# Recognizing an exposed strand and its loops on HypA

The surface covered by this antibody Fv lay on the bacterial hydrogenase maturation factor HypA. It comprised an exposed β-strand and neighbouring loops bearing cysteines, acidic residues and patches of nonpolar surface.

Target sequence: MHEVSIALCLLDIIEKKCREEGCQTVESVRVRLGKASGVQPEAFSFAFEVVKKDTLARNARFMIDLIPLGGTCSACGNRFTTEEAYILECPACGFPSLQVTQGYELEIVEMEVE

Starting Fv, numbered sequentially along each chain: VH: QVQLQESGPGLVKPSETLSLTCTVSGGSISSEGYAWGWIRQPPGKGLEWIGSIDEDGTTNYNPSLKSRVTISVDTSKNQFSLKMNSMTAADTAVYYCARHTNEVKVKRASDRVELQTYWGQGTLVTVSS VL: QSALTQPPSVSGAPGQRVAISCTGSSANTELGYAIHWYQQLPRTAPKLLIYGNNRRPSGVPDRFSGSQSGTSASLVITGLQPEDEADYFCQSWDSSGKYRVFGTGTKVTVL

Folding the sequences together gives this model.
């Protein structure tokens, strides 16, 4: 997925939410970004800095909460997380029976507006 | 090294509530990635898992015992507890507390973390009139 | 259900090989949960001996090995030693993966 295209989609969502609230400008945006989302945080942040110009978000601080890939092993019941974007085997028992429950997020969790 | 020690009464009358405490030393009960559990063993018989509580307060109880069991944590005393209502002679057993690995955090997908389980010495609880 | 079934006892002379089976119900065959093994020496608490079917914690001698196939798992002790005389329990999980289920236990006697 192209980070500029994602940043443009995010900006559309921000503008729609801001219209719903009647705000003039957006001061900050906080997103949860999963490490397995396929989106690079630095490239995403840079892309947002570019696309936000001449918009109501032009001065917004952009904050990314990275969410590690994680879930539960259905073989041993342990929860797991990894800092990588993929995992094939349980780090505790070695079984390939993982139920992923986090790491694919791309969502706005907070906005500050005026 | 983590050590666990059970304490509580050795004798409980039928229909009364058992209350046991497990004191944790050499580690913190608030440590991430662990579940704190209770297991029992009737004399000369096998092991039965009673339930567990993790660091965020999530409990998992043996369904056959769930209606009678409460497990709780006291972080100020570094302890966790078992309460079991309506005791009968069938509940006579050695009761163990234990710490189980419950969550494994790794940097690389190929990393492996050895599972660790620590058990207390056990305490015999007899249910007798 | 659904205790895991183990033979009540096995015996062997020092240096011999013994094997302990752990057999689940038909529900366990559908879920494929890993098997852990515990050693309980006389008058002591159980100790984790094998986890994830076949992995040994640090400090467990390599004469202990585990395997799993279908609804059955096996613990094998080679080069049997007098200190191996103990009770052995397998452990898996119920269908939800949240509730631990122990085997019926096997007493190993060293002759």
């Amino acid at each position: 997925m192209h980070e500029v295209s994602i940043a443009l989609c995010l900006l559309d969502i921000i503008e729609k939410k801001c219209r719903e609230e009647g705000c003039q400008t957006v001061e900050s945006v906080r997103v949860r970004l999963g490490k397995a989302s396929g989106v690079q945080p630095e490239a995403f942040s840079f892309a947002f800095e570019v696309v936000k110009k001449d918009t109501l978000a032009r001065n917004a601080r952009f904050m990314i909460d990275l969410i590690p890939l994680g879930g539960t092993c259905s073989a041993c019941g342990n929860r797991f997380t990894t800092e990588e974007a993929y995992i094939l085997e349980c780090p505790a028992c070695g079984f390939p029976s993982l139920q992923v429950t986090q790491g694919y997020e791309l969502e706005i969790v907070e906005m500050e507006v005026e | 090294q983590v050590q666990l020690q059970e304490s509580g009464p050795g004798l409980v009358k039928p229909s009364e509530t058992l209350s046991l405490t497990c004191t944790v030393s050499g580690g913190s009960i608030s440590s991430e990635g662990y579940a704190w559990g209770w297991i029992r063993q009737p004399p000369g018989k096998g092991l039965e898992w009673i339930g567990s509580i993790d660091e965020d307060g999530t409990t998992n109880y043996n369904p056959s015992l769930k209606s009678r069991v409460t497990i709780s944590v006291d972080t100020s005393k570094n302890q966790f507890s078992l309460k079991m209502n309506s005791m009968t002679a069938a509940d006579t057993a050695v009761y163990y507390c234990a710490r189980h690995t419950n969550e494994v955090k790794v940097k690389r997908a190929s990393d492996r973390v050895e599972l660790q389980t620590y058990w207390g010495q056990g305490t015999l609880v007899t249910v007798s009139s | 259900q659904s205790a895991l079934t183990q033979p009540p006892s096995v015996s062997g002379a020092p240096g011999q090989r013994v094997a302990i089976s752990c057999t689940g119900s038909s529900a366990n065959t559908e879920l494929g949960y890993a098997i852990h093994w515990y050693q309980q020496l006389p008058r002591t608490a159980p100790k984790l001996l094998i986890y994830g079917n076949n992995r040994r914690p640090s400090g467990v001698p390599d004469r202990f090995s585990g395997s799993q196939s279908g609804t059955s798992a096996s613990l094998v002790i080679t080069g049997l030693q007098p200190e191996d005389e103990a009770d052995y329990f397998c452990q898996s999980w119920d269908s939800s993966g949240k509730y631990r289920v122990f085997g019926t236990g096997t007493k190993v006697t060293v002759l």

Heavy-chain CDR-H3 paired its backbone with the target from Arg79 to Glu83, while heavy-chain Asp54, Glu55 and Glu103 formed salt bridges with target Arg79. The light chain covered the loops around target Ala75 and Phe95. All structures and statements about binding here are predictions drawn from modelled interfaces, and none was measured.

Each step altered the parent sequence, the best design up to that point, and its changes were carried forward only if predicted affinity improved.

## The paired strand and the light-chain flank

Step 1 combined heavy-chain K107T with light-chain Y51N/G52L and was expected to reduce affinity sharply. Heavy-chain Lys107 had made backbone hydrogen bonds to target Thr82 and Glu83 and rested against the latter, while light-chain Tyr51 and Gly52 had only grazed the target. The variant could not be placed reliably, so its contacts were unknown.

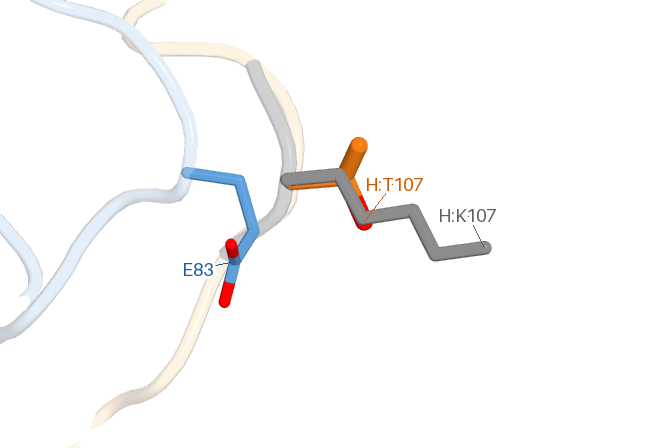
Heavy-chain K107T beside target Glu83, with the old side chain in gray, the new one in orange and the target in blue. Each close-up shows one of several predicted models, with close polar atoms joined by dashes; a bond that most other predictions lack is treated as absent in the text.

A reduction in affinity was expected from step 2, heavy-chain K105T with light-chain R55L. Heavy-chain Lys105 had scarcely reached target Thr81, but light-chain Arg55 had lain against target Cys93 and hydrogen-bonded to its backbone. A leucine side chain cannot make that bond, although without a dependable model this explanation remained tentative.

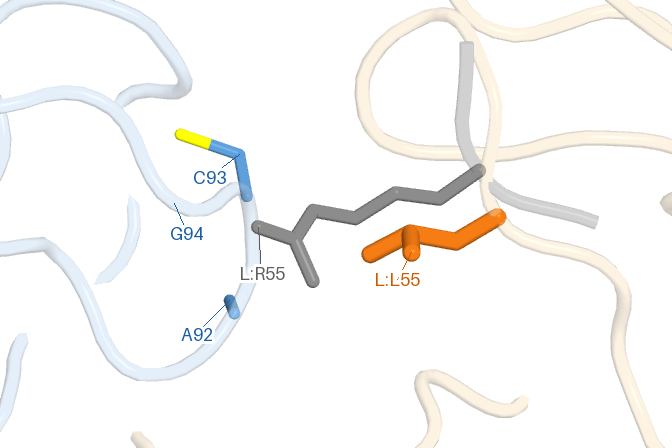
Light-chain R55L near target Ala92, Cys93 and Gly94.

Step 3, heavy-chain V104L/L115T with light-chain Y51H, was expected to reduce affinity greatly. Heavy-chain Val104 had paired with the backbone of target Arg79 and Thr81, its side chain meeting target Pro91 and Ala92. Heavy-chain Leu115 had also covered that alanine, which light-chain Tyr51 brushed. No trustworthy structure emerged, but the changes may have disturbed this nonpolar cluster.

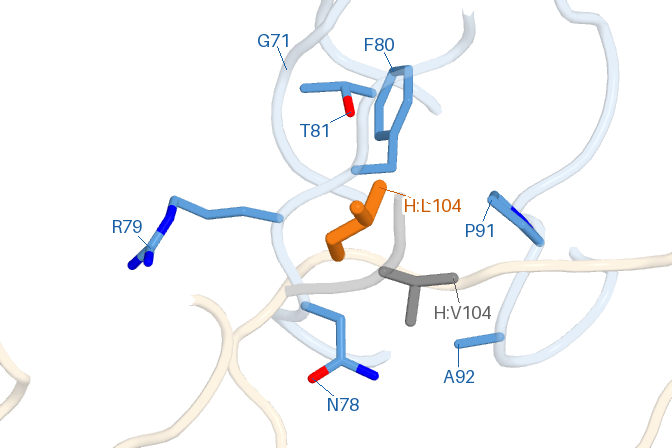
Heavy-chain V104L, overlaid on the parent's pose, among target Arg79, Thr81, Pro91 and Ala92.

In step 4, heavy-chain V104Q with light-chain Y33I/G52Y brought a large expected reduction in affinity. Glutamine put a polar group where heavy-chain Val104 had met nonpolar surface. Light-chain Tyr33, which had covered target Ser74 and Ala75, lost its ring, and light-chain Gly52 gained one. With the binding geometry uncertain, any of these could have contributed.

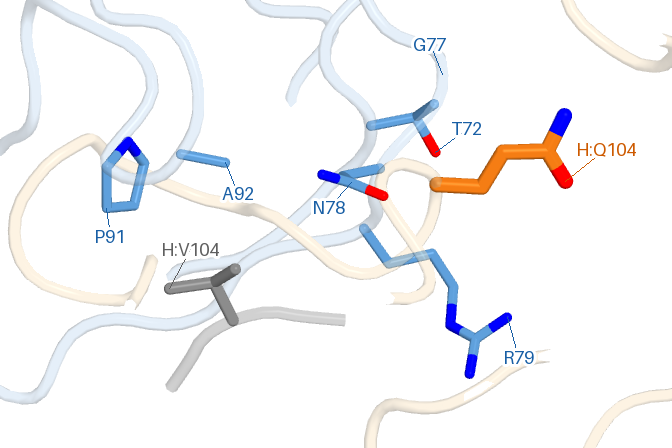
Heavy-chain V104Q, overlaid on the parent's pose, near target Asn78, Arg79, Pro91 and Ala92.

Heavy-chain V104L returned in step 5 alongside light-chain W93Y, and the pair was expected to reduce affinity steeply. Light-chain Trp93 had rested on target Cys76. A smaller ring there, or a longer side chain against target Pro91 and Ala92, may have fitted poorly, but the new contacts could not be established.

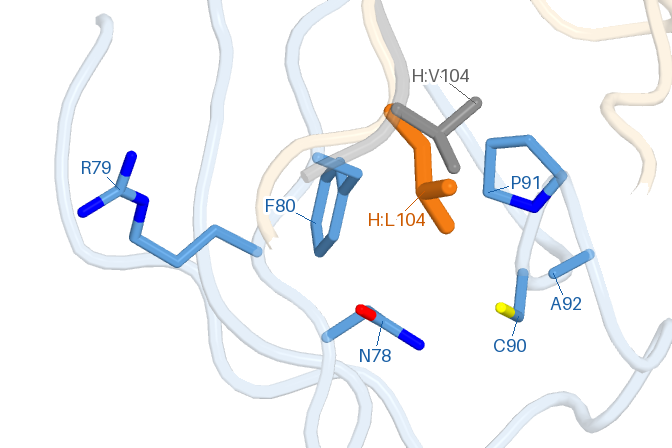
Heavy-chain V104L with target Arg79, Phe80, Cys90, Pro91 and Ala92.

Step 6 joined heavy-chain V104I to light-chain G32L/Y51A and was expected to reduce affinity severely. Both light-chain residues had made only marginal contact, and again no reliable complex was obtained. Isoleucine retains valine's branching but adds a carbon, so the space beside target Pro91 and Ala92 may have been tight. That reading also fitted leucine and glutamine, though heavy-chain Val104 was never changed alone.

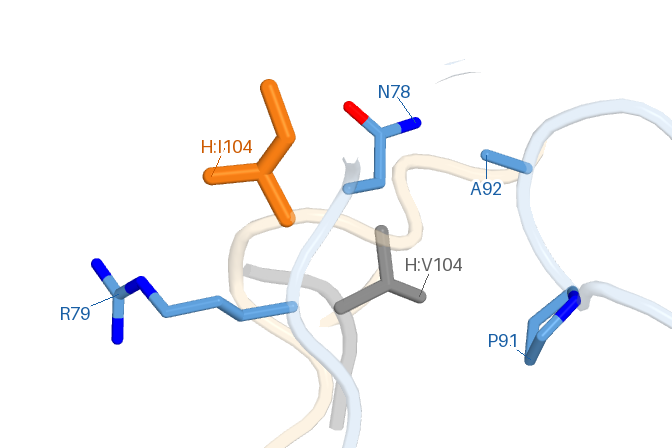
Heavy-chain V104I beside target Asn78, Arg79, Pro91 and Ala92.

## The strand face and the Ser74 loop

Step 7, heavy-chain E103Y with light-chain Y33T, was expected to enhance affinity. Heavy-chain Glu103 had contacted only target Arg79. Tyrosine gave up that salt bridge but lay across target Arg79, Phe80 and Thr81 and hydrogen-bonded to the threonine. Light-chain Thr33 kept little contact with target Ser74 and Ala75, so broader coverage of the strand seemed the likelier benefit, though neither change was isolated. Both entered the parent sequence.

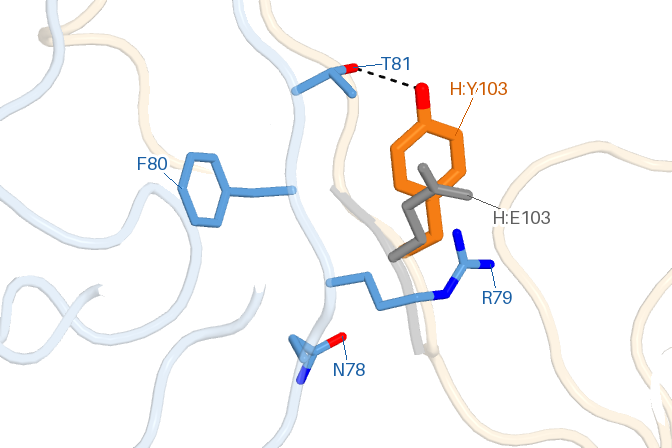
Heavy-chain E103Y along target Asn78, Arg79, Phe80 and Thr81.

Heavy-chain T101P/Y103F/R112Y, in step 8, was expected to reduce affinity. In that chain, Pro101 remained peripheral, Phe103 kept the packing but lost the hydrogen bond to target Thr81, and Tyr112 replaced the salt bridge to target Glu89 with a hydrogen bond. Tyr112 also reached target Gly94, and light-chain Trp93 bonded to the backbone of target Cys76, but these gains apparently did not compensate.

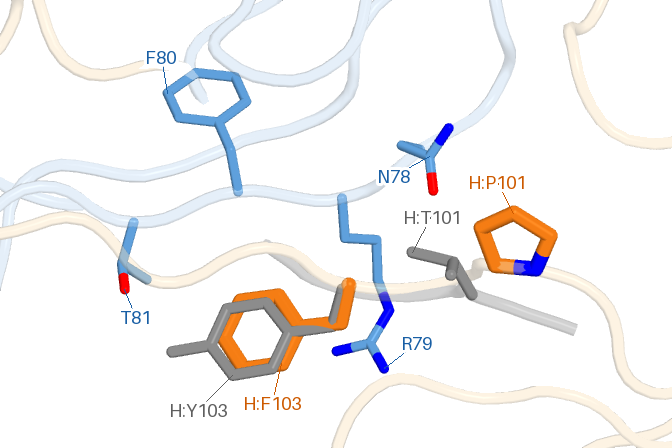
Heavy-chain T101P/Y103F beside target Asn78, Arg79, Phe80 and Thr81.

For step 9, heavy-chain N102A/T117S with light-chain T33K, enhanced affinity was expected. Heavy-chain Ala102 preserved the backbone bonds to target Asn78 and Arg79, and heavy-chain position 117 still had no lasting contact. Light-chain Lys33, longer than threonine, restored packing against target Ser74 and Ala75 and hydrogen-bonded to the serine's backbone. That added reach may have helped, and all three changes were retained.

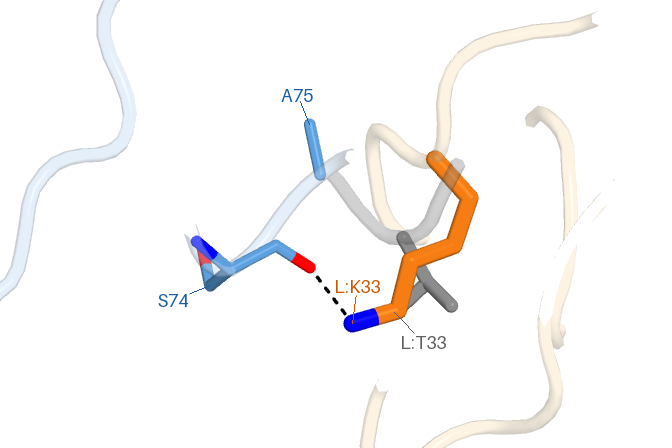
Light-chain T33K next to target Ser74 and Ala75.

## The acidic loop

Step 10 introduced heavy-chain D111G/R112I, with a sharp expected reduction in affinity. Heavy-chain Gly111, like the aspartate, only skimmed target Pro91. Heavy-chain Ile112 met target Pro91 and Gly94 but offered no charge to target Glu89. Heavy-chain Lys107 and Ala109 also lost backbone bonds to the target while heavy-chain Arg108 gained one, suggesting that the loop had shifted.

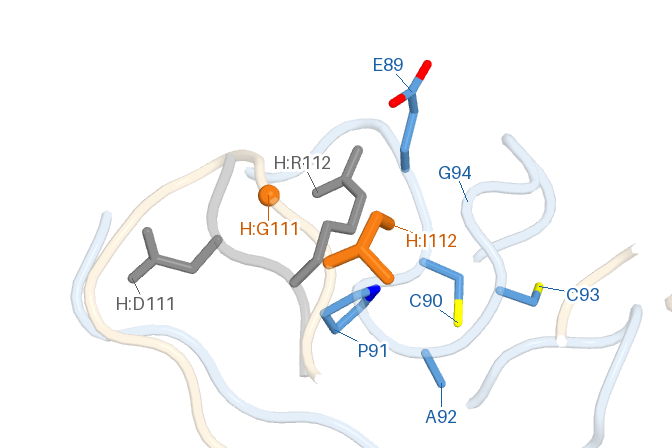
Heavy-chain D111G/R112I near target Glu89, Pro91 and Gly94.

Heavy-chain A109P and light-chain G32L/K33L made up step 11 and were expected to reduce affinity greatly. Proline, which lacks an amide hydrogen, packed against target Glu84, Tyr86 and Ile87 but lost alanine's backbone bond to Glu84. Light-chain Leu32 made no steady contact, and light-chain Leu33 let go of target Ser74 and only brushed Ala75. Losses in either chain could have been responsible.

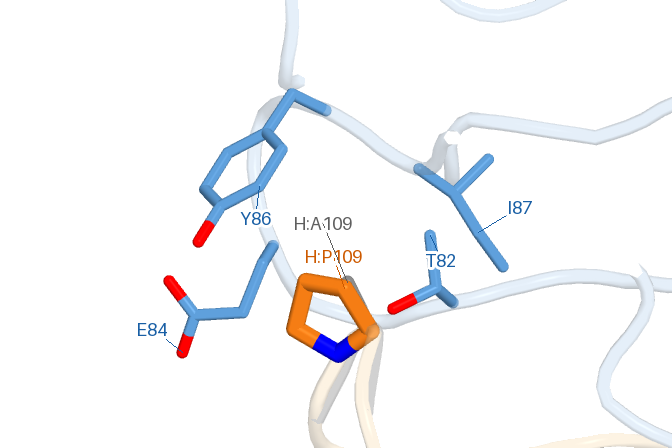
Heavy-chain A109P among target Thr82, Glu84, Tyr86 and Ile87.

Step 12 paired heavy-chain R112T with light-chain K33R, and reduced affinity was expected. Threonine lost the salt bridge to target Glu89 and most contact with target Pro91. Light-chain Arg33 kept the bond to target Ser74 but not lysine's packing. Every replacement of heavy-chain Arg112 had accompanied a decline, suggesting that its charge mattered, although other changes were always present.

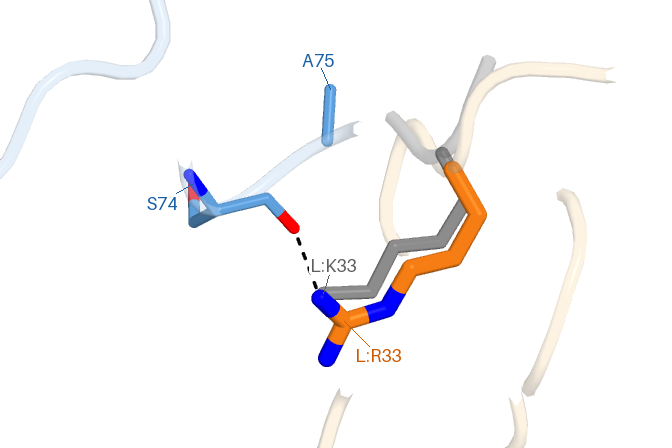
Light-chain K33R beside target Ser74 and Ala75.

## The supporting residues and the rim

In step 13, heavy-chain H100Y with light-chain K98N/R100H was expected to enhance affinity. None of these positions held steady contact with the target before or after. Elsewhere, heavy-chain Tyr103 gained a backbone hydrogen bond to target Asn78, and light-chain Trp93 and Ser95 settled against target Gly77 and Ser74, respectively. An indirect adjustment of the loops was plausible, but the contacts did not reveal its cause. All three changes joined the parent sequence.

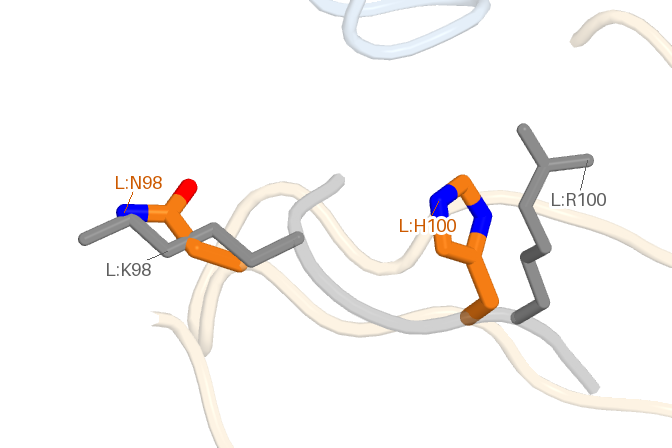
Light-chain K98N/R100H, with no target residue close enough to be drawn.

Step 14, heavy-chain Y103F with light-chain Y51F/S95P, was expected to leave affinity about the same, so the parent sequence stood. Heavy-chain Phe103 covered the strand without hydrogen-bonding to target Thr81, and the light-chain replacements kept their predecessors' contacts. Light-chain Lys33 lost its bond to target Ser74. Neither hydrogen bond therefore seemed essential, pointing to the other changes in step 8 as the source of that decline.

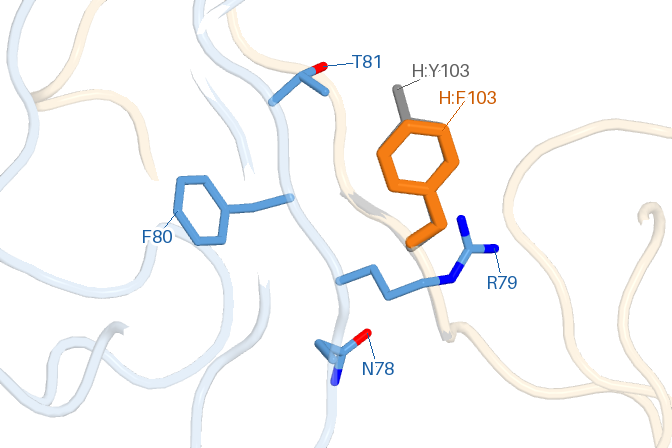
Heavy-chain Y103F against target Asn78, Arg79, Phe80 and Thr81.

With heavy-chain E55D/K107S and light-chain A34Q, step 15 was expected to reduce affinity steeply. Heavy-chain Asp55 kept the salt bridge to target Arg79, but heavy-chain Ser107 lost the backbone bond to target Thr82 and the packing against Glu83. Light-chain Ala34 had nestled among target Cys76, Cys93 and Phe95 while pairing with the backbone of Ala75. Glutamine lost that pairing and the Cys76 contact, perhaps because it was too large.

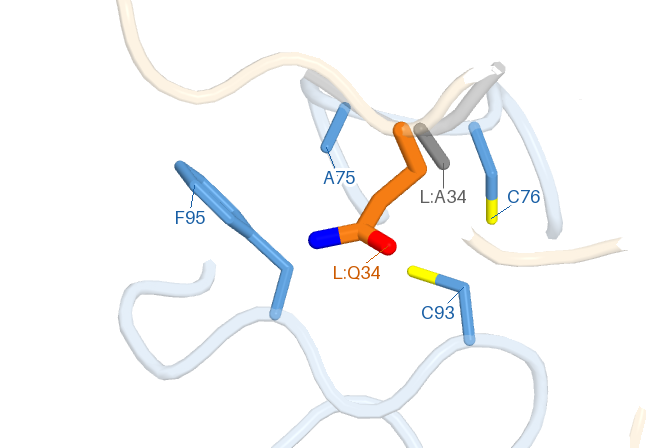
Light-chain A34Q among target Ala75, Cys76, Cys93 and Phe95.

Step 16 combined heavy-chain Y103L with light-chain G32P/I35L, with little expected effect on affinity. Heavy-chain Leu103 still covered target Arg79 and Phe80 but lost the contacts with Asn78 and Thr81. Light-chain Pro32 gained packing against target Phe95, possibly offsetting this, while light-chain Leu35 stayed clear of the target. The changes were not kept.

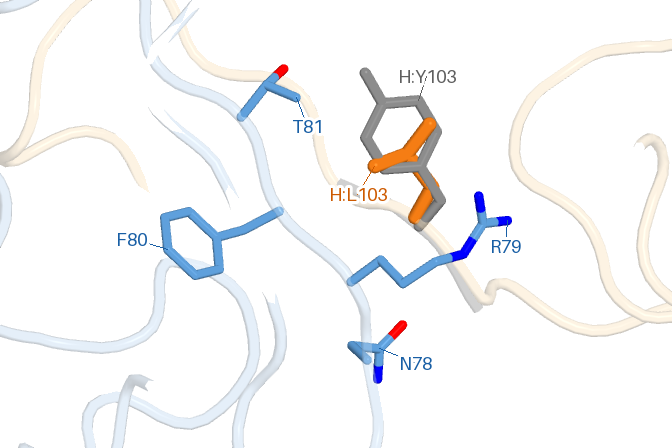
Heavy-chain Y103L beside target Asn78, Arg79, Phe80 and Thr81.

After step 17, heavy-chain T58I with light-chain G32L/N53G, expected affinity was essentially unchanged, and the parent sequence was retained. Heavy-chain position 58 remained out of contact. Light-chain position 53 lost its packing against target Phe95, but light-chain Leu32 and Gln68 now met that ring, and the leucine also reached target Pro96. One way of covering the phenylalanine had apparently replaced another.

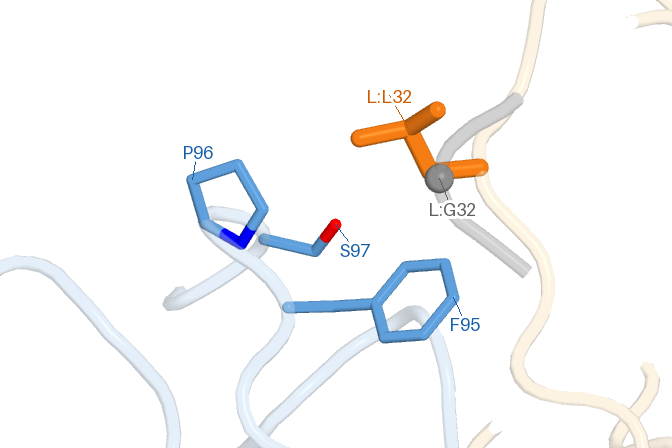
Light-chain G32L near target Phe95, Pro96 and Ser97.

## The interface as a whole

The best design came from step 13 and was expected to have much higher affinity than the starting Fv. It carried heavy-chain H100Y/N102A/E103Y/T117S and light-chain Y33K/K98N/R100H.

Final sequence: VH: QVQLQESGPGLVKPSETLSLTCTVSGGSISSEGYAWGWIRQPPGKGLEWIGSIDEDGTTNYNPSLKSRVTISVDTSKNQFSLKMNSMTAADTAVYYCARYTAYVKVKRASDRVELQSYWGQGTLVTVSS VL: QSALTQPPSVSGAPGQRVAISCTGSSANTELGKAIHWYQQLPRTAPKLLIYGNNRRPSGVPDRFSGSQSGTSASLVITGLQPEDEADYFCQSWDSSGNYHVFGTGTKVTVL

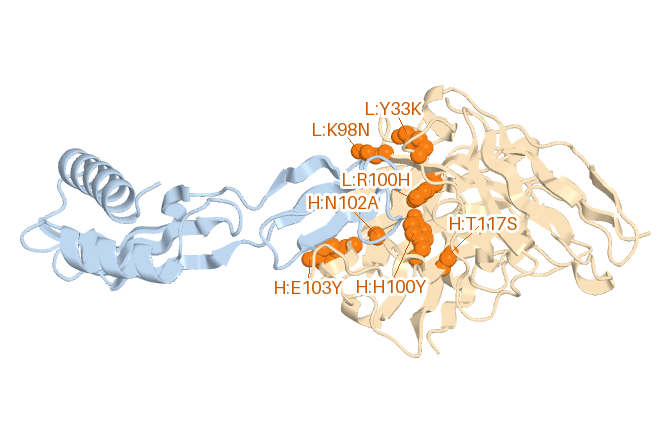
The final complex, with HypA in pale blue, the Fv in pale orange and side chains that differ from the start as orange spheres.

The predictions favoured a heavy-chain loop hydrogen-bonded through its backbone along target Asn78 to Glu84, with acidic heavy-chain residues 54 and 55 beside target Arg79. Within that loop, they favoured compact Val104 against target Pro91 and Ala92, positively charged Arg112 opposite target Glu89, and tyrosine across the strand at position 103, where phenylalanine or leucine also appeared tolerable. In the light chain, they favoured Lys33 by target Ser74 and Ala75, small Ala34 against the cysteines, Trp93 over target Cys76 and some cover for target Phe95.

The predictions disfavoured variants that enlarged heavy-chain Val104 or light-chain Ala34, removed the charge of heavy-chain Arg112, shortened heavy-chain Lys107, put proline at heavy-chain position 109 or added bulk at light-chain Gly52. Because every step combined several changes, each of these preferences remained an inference.